# Refining a minibinder against a Marinospirillum protein

The target is a pyridoxamine 5'-phosphate oxidase N-terminal domain-containing protein from Marinospirillum: MTQQPDLETVKADYLAFIQAGRACMLATTSPEGLPEASYAPCFYHQGSFYIFVSELASHTRNLLQNPHASLLLTESQPRNLFACKRATLQVLTQPLDRNSTLTEDILNQMQEHLGDTLALLKQLQDFHLIQLQPQKASYVTGFGKAFELQGQDLKEIAHIRPG

The starting binder has 67 residues: MLTEEELFEERFLLIVAYYKKKLKNSGDPEEVKKQFIDSMYYLALDFDDVDIDIDEYIDLGEEILSQ

Modelled complex:
């Protein structure tokens, strides 16, 4: 017997899934308007994602001229190909001021997980800490279990296909 | 003005020099070597438009660290 999911439980599951993610598939738009898929280690903190990327990468240059992007996070090894747990997020991006206290705090926290690599790279002027602010998210936990999150801090959650 | 390949090599040398110094003071040399490898892969993520043989650089770096 299947019950309607408790939305508070699903929201907690979504947050746990997002918090556990260490990387995302990123969709950006080139200056010519072409989609580009890429991969970046990411850090979720207080409702936003952060990536630390160089201007040498095309996704960085894309984001510096077009702040609209999408993120895809998936479970790493789904038991069933057709039931992969996943989150898709529409994000608005913003490079952070290199000298701000927020940048310093986020990089220090990311360094705890990535080791000395970030300490070496943060001295390089072509690297940017980019904040990705979720605007809307789709969260799929299984067959017929798709949810939409929206509103401020993605606090509003609804079952897309109940039943 | 450096080419992207010359820039990658410059950053490789920076990373190798840092980890060679760290290795001298480490009680866990396998962890230091793992961190070196992780740093090289992280760097390579941003050079995806350049034809760089990352495995060759990692092999060279590990050889330098073993000296």

The target's site combines strand residues (Tyr39, Pro41, Phe52, Ser54, Phe127), loop residues (Leu56, Ala57, Leu124, Asp126) and a helical stretch from Asp116 to Gln123. The binder meets it with two helices and a loop.

All structures and binding outcomes here come from computation, not measurement. Each candidate adds substitutions to the template, the best binder so far, and is compared with it.

## Candidate 1

Introduced into the starting binder, Tyr18→Met/Tyr42→Glu is a major setback for predicted binding. No reliable pose emerges. In the template, Tyr18 hydrogen-bonds to the target's Asp116, while Tyr42 lies among its Pro41, Leu114, Thr117, Leu118 and Leu121 and bonds to the Phe52 backbone. A carboxylate probably suits that largely nonpolar pocket poorly, though methionine's lack of a hydroxyl may also count.

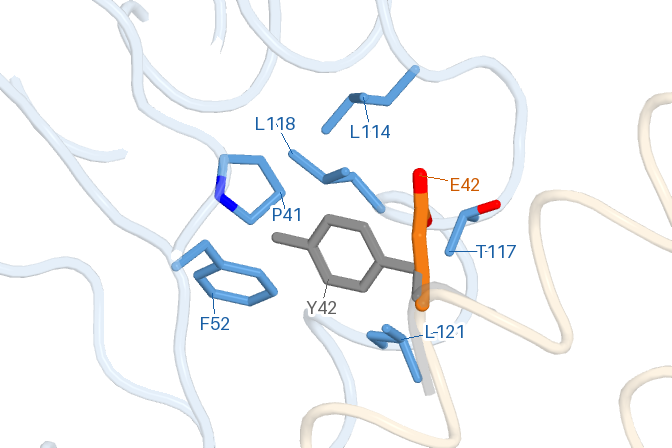
Tyr42→Glu is overlaid on the template's pose near Pro41, Phe52 and Leu121, with the old side chain gray, the new one orange and target residues blue. The close-ups each come from a single predicted structure, whose polar contacts are dashed; a bond that most other predictions lack is treated as absent in the text.

## Candidate 2

Here Arg11→Leu/Asp46→Glu is examined. Predicted binding is greatly diminished, and the binder's placement becomes uncertain. Leucine cannot make Arg11's salt bridge to the target's Asp126. Glutamate lengthens the side chain that hydrogen-bonds to the target's Ser54 backbone. Either could be responsible.

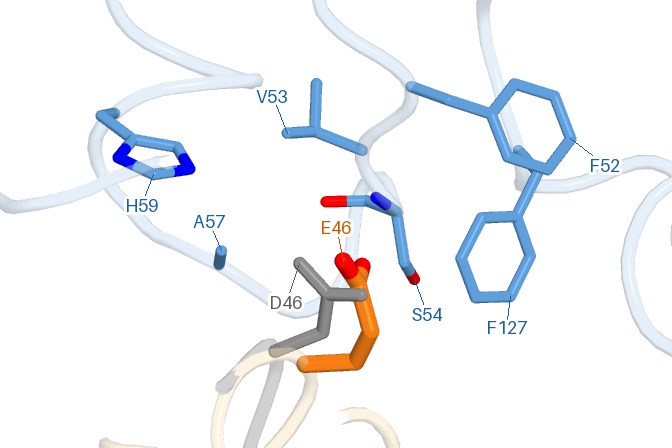
Asp46→Glu is overlaid on the template's pose near Ser54, Ala57 and Phe127.

## Candidate 3

Per the model, Leu45→Asp probably impairs recognition of the target. The complex cannot be placed with confidence. Leu45 rests against the target's Tyr39 and Pro41, and these rings likely favor a hydrocarbon neighbor over a charge that prefers water.

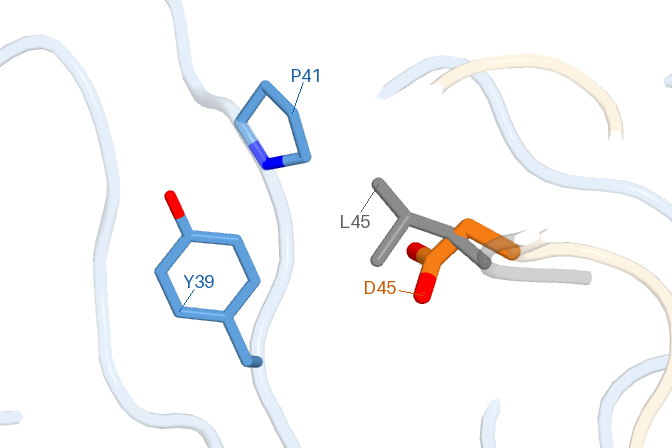
Leu45→Asp is overlaid on the template's pose beside Tyr39 and Pro41.

## Candidate 4

Introduced into the template, Leu7→Gln/Arg11→Met produces a large loss in predicted binding. Again there is no dependable pose. Glutamine puts a polar group where Leu7 meets the target's Leu56. Methionine resembles arginine's nonpolar stem, which suits the target's Leu124, but offers Asp126 no charge. The two effects cannot be separated.

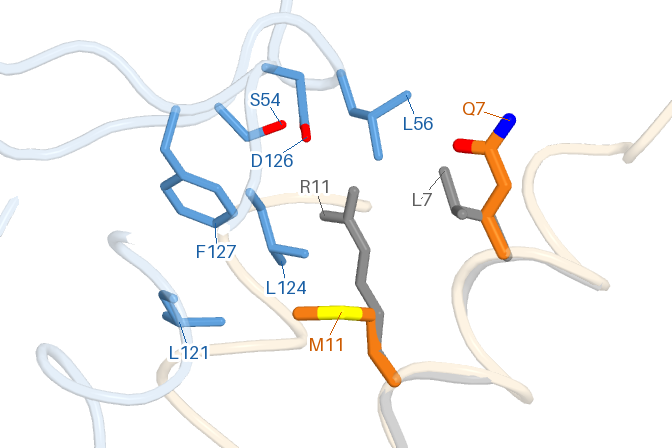
Leu7→Gln/Arg11→Met is overlaid on the template's pose near Leu56, Leu124 and Asp126.

## Candidate 5

In the Arg11→Met/Tyr42→Phe/Leu45→Val variant, modelled recognition is far poorer. Its pose is unresolved. Each substitution removes something: the charge facing the target's Asp126, the hydroxyl available to its Phe52 backbone, and some reach toward its Tyr39 and Pro41. The template is still the starting binder.

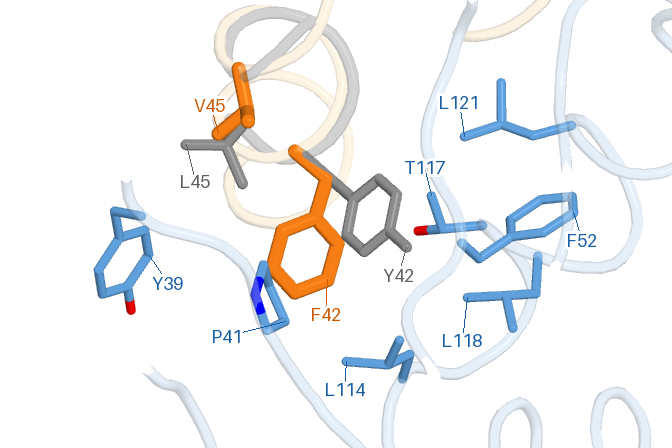
Tyr42→Phe/Leu45→Val is overlaid on the template's pose near Tyr39, Pro41 and Phe52.

## Candidate 6

For the Asp48→Glu variant, predicted affinity improves. In the binder's loop, Asp48 only grazes the target's Ala57 and Ser58. Glutamate, one carbon longer, hydrogen-bonds to both the backbone and side chain of Ser58, apparently outweighing repulsion from the target's nearby Glu36. The binder's Tyr19 also gains contact with Asp116. Glu48 enters the template.

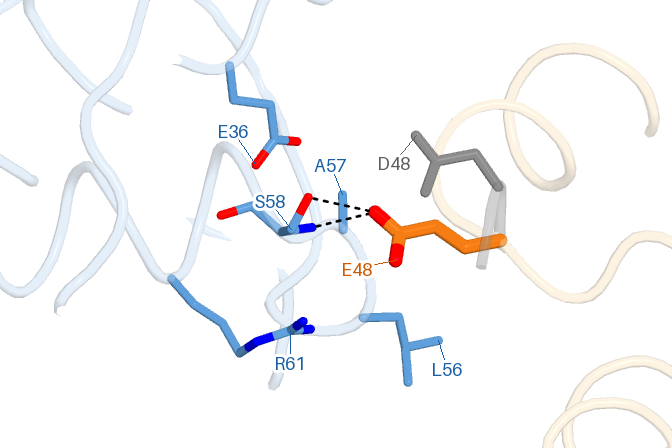
Asp48→Glu is shown with Glu36, Ala57 and Ser58.

## Candidate 7

Introduced into this new template, Leu14→Phe/Tyr18→Trp is a setback for predicted binding. Phe14 covers the target's Leu120, Gln123 and Leu124, where leucine hardly made contact. Trp18 meets Ala119, Leu120 and Gln123 but gives up tyrosine's hydrogen bond to Asp116. The binder's Leu43 gains nonpolar contacts, while its Tyr19 and Ser39 lose Asp116 and Thr117, respectively. The added surface may not repay the lost hydrogen bonds.

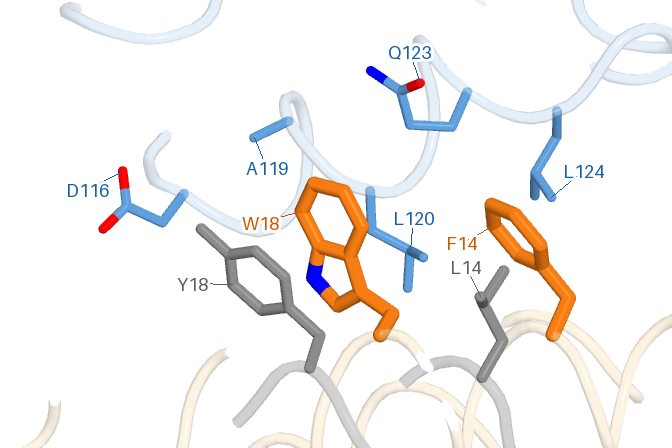
Leu14→Phe/Tyr18→Trp is shown with Asp116, Ala119, Leu120, Gln123 and Leu124.

## Candidate 8

Next comes Ile15→Val/Lys22→Asn. Computed binding is sharply diminished. Valine keeps isoleucine's contact with the target's Leu120, but short, neutral asparagine loses lysine's salt bridge to Asp116. The binder's Tyr18 and Tyr19 also leave that aspartate. Losing all these partners together may explain the drop, despite new contacts from the binder's Leu43.

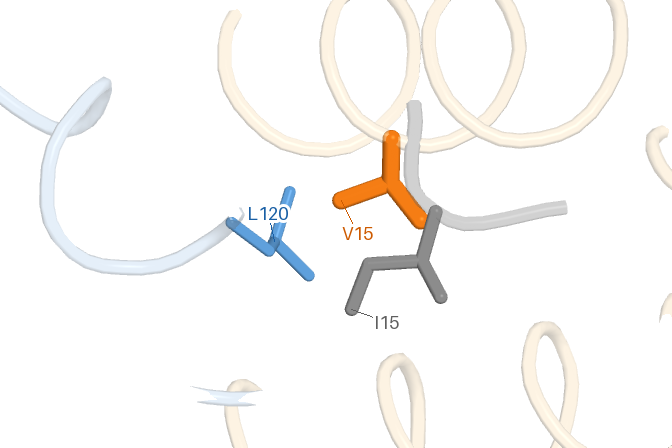
Ile15→Val is shown beside Leu120.

## Candidate 9

Per the model, Ile15→Ala/Tyr18→Trp/Asp46→Gln probably enhances recognition. Gln46 preserves aspartate's hydrogen bonds to the backbone of the target's Ser54 and Ala57 and now reaches Phe127, which plausibly welcomes a neutral neighbor. Ala15 largely withdraws from the target's Leu120, perhaps making room as Trp18 trades Asp116 for Ala119 and Gln123.

Elsewhere, the binder's Gln35, Ser39 and Leu43 add contacts with Asp116, Thr117 and Leu121, respectively. No single substitution can take the credit, and all three are carried forward.

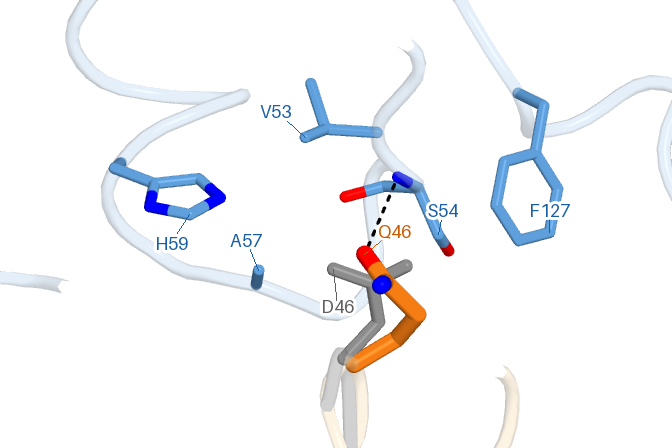
Asp46→Gln is shown with Ser54, Ala57 and Phe127.

## Candidate 10

Introduced into the template, Leu7→Ile/Ala15→Ser produces essentially no net change in predicted binding. Isoleucine meets the target's Leu56 as leucine does, and serine, like alanine, only brushes Leu120. Similar sizes probably explain the tolerance, although the binder's Tyr19 loses Asp116 and its Ser39 loses a hydrogen bond to Thr117. The template stays unchanged.

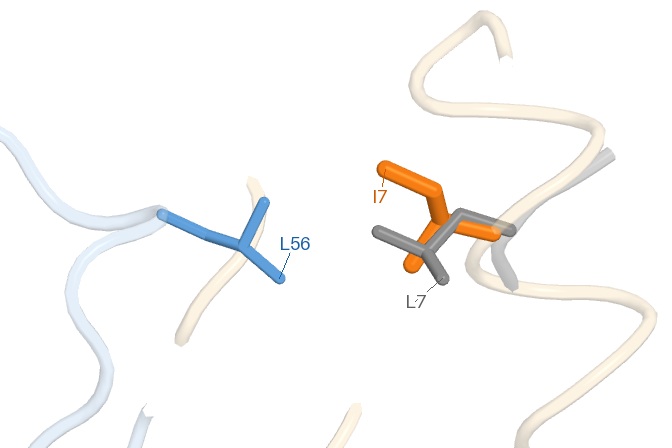
Leu7→Ile is shown beside Leu56.

## Candidate 11

In the Gln35→Val variant, modelled recognition is better. On the binder's second helix, glutamine touches only the target's Asp116, whereas valine also meets Thr117, whose methyl group may suit a compact nonpolar partner. The binder's Leu14 gains Leu120 and its Asp38 gains Thr117. Its Tyr19 and Tyr42 each shed a contact, and Lys22 loses its salt bridge, which therefore seems dispensable here. Val35 is kept.

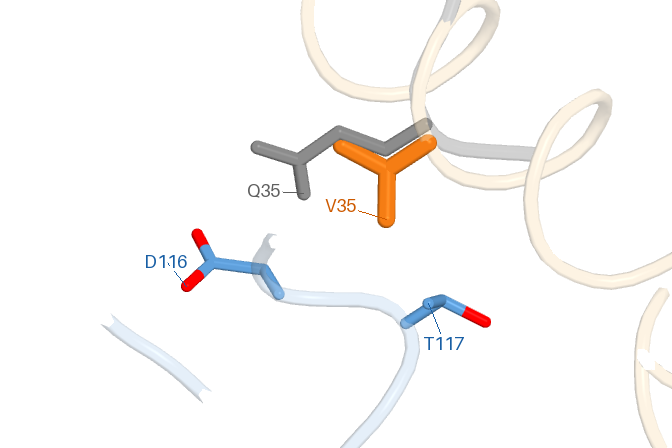
Gln35→Val is shown with Asp116 and Thr117.

## Candidate 12

For the Leu7→Ile/Arg11→Leu/Val35→Thr variant, predicted affinity declines. All three positions keep their packing partners on the target, but Leu11 retains Leu124 without the salt bridge to Asp126. That loss is the likeliest cause, since Ile7 was tolerated in candidate 10, though threonine's added polarity could contribute.

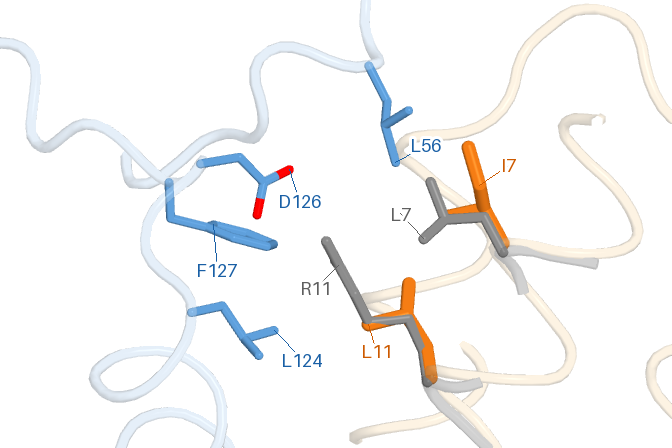
Leu7→Ile/Arg11→Leu is shown with Leu56, Leu124 and Asp126.

## Candidate 13

Introduced into this binder, Val35→Ile/Ser39→Leu/Leu45→Ser is a severe setback for predicted binding. Ile35 leaves the target's Asp116 and only skims Thr117. Leu39 replaces hydrogen bonds to Thr117 with packing against it and Leu120, while Ser45 abandons Tyr39 and Pro41.

The binder's Tyr42 and Gln46 also lose their bonds to the Phe52 and Ser54 backbone. The second helix appears to seat less well, and a restored salt bridge from the binder's Lys22 does not compensate.

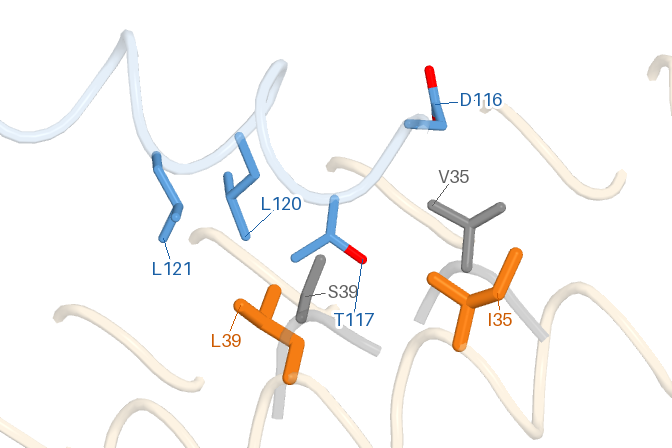
Val35→Ile/Ser39→Leu is shown with Asp116, Thr117 and Leu120.

## Candidate 14

Here Arg11→Phe is examined alone. Predicted binding is greatly diminished, and no trustworthy pose remains. This isolates position 11: a rigid, uncharged ring apparently cannot replace a flexible side chain that both lies along the target's Leu124 and pairs with Asp126.

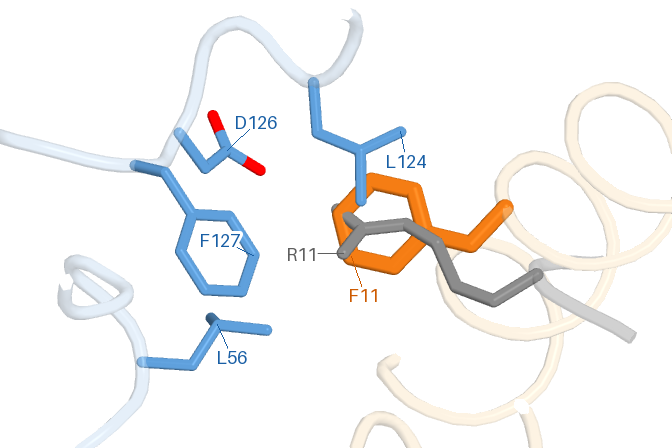
Arg11→Phe is shown with Leu56, Leu124, Asp126 and Phe127.

## Candidate 15

Per the model, Arg11→Pro probably impairs recognition. Proline loses the salt bridge to the target's Asp126, scarcely reaches Leu124 and may strain the first helix. The binder's Tyr19 replaces its Leu14 against Leu120, and its Glu48 loses Ala57 and nears the target's like-charged Glu36. The contacts do not explain why proline costs less than phenylalanine.

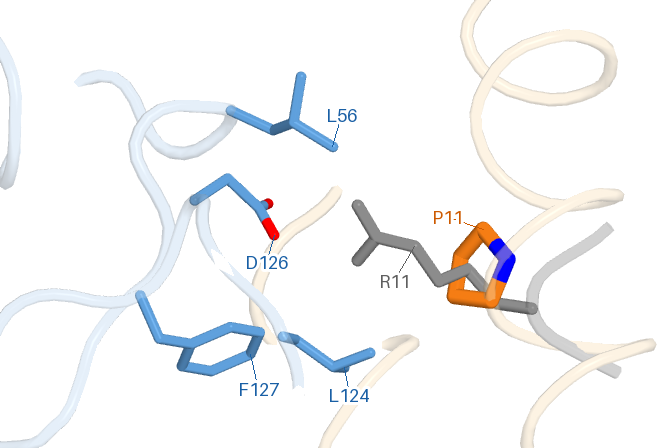
Arg11→Pro is shown with Leu56, Leu124, Asp126 and Phe127.

## Candidate 16

Introduced into the template, Glu4→Lys/Leu14→Phe produces a gain in predicted binding. Phe14 extends leucine's contact with the target's Leu120 to Gln123 and Leu124. The binder's Tyr19 also gains Leu120, while its Asp38 leaves Thr117. Neither residue at position 4 makes lasting contact, so the ring is the likelier contributor, though the charge reversal may matter.

Phe14 and Trp18 also appear together in candidate 7, so their value seems to depend on the surrounding residues. Both new substitutions are kept.

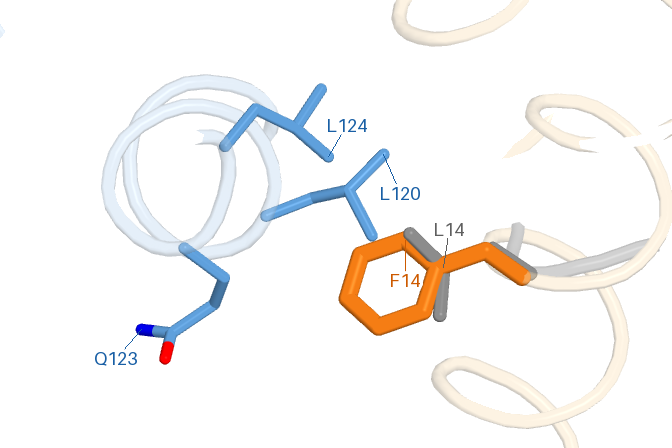
Leu14→Phe is shown with Leu120, Gln123 and Leu124.

## The final design

Candidate 16 is the best overall, with a confidently modelled interface and far better predicted binding than the start. It carries Glu4→Lys/Leu14→Phe/Ile15→Ala/Tyr18→Trp/Gln35→Val/Asp46→Gln/Asp48→Glu.

Its sequence is: MLTKEELFEERFLFAVAWYKKKLKNSGDPEEVKKVFIDSMYYLALQFEDVDIDIDEYIDLGEEILSQ

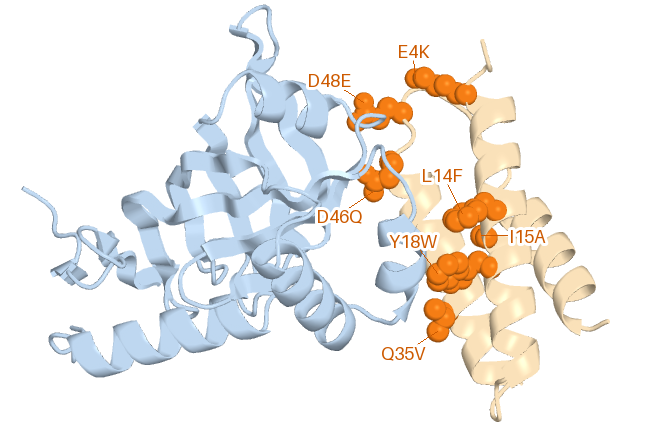
The final complex shows the target in pale blue, the binder in pale orange and side chains that differ from the start as orange spheres.

## What this target wants

On the binder's first helix, the predictions favor Arg11 pairing with the target's Asp126, and leucine or isoleucine at 7 against Leu56. They favor aromatic Phe14 and Trp18 over the target's Leu120 and Gln123, in combination with a small residue at 15.

On the second helix, they favor compact Val35 and hydrogen-bonding Ser39 at the target's Thr117. The binder's Tyr42, Leu43 and Leu45 supply nonpolar packing across the target's Tyr39, Pro41, Leu121 and Phe127. Tyr42, Gln46 and loop residue Glu48 add hydrogen bonds to the target's backbone at Phe52, Ser54, Ala57 and Ser58.

The predictions most clearly discourage removing Arg11 or placing an acid at 45. With less certainty, because these changes come in combinations, they also disfavor an acid at 42, bulk at 39 and a smaller side chain at 45.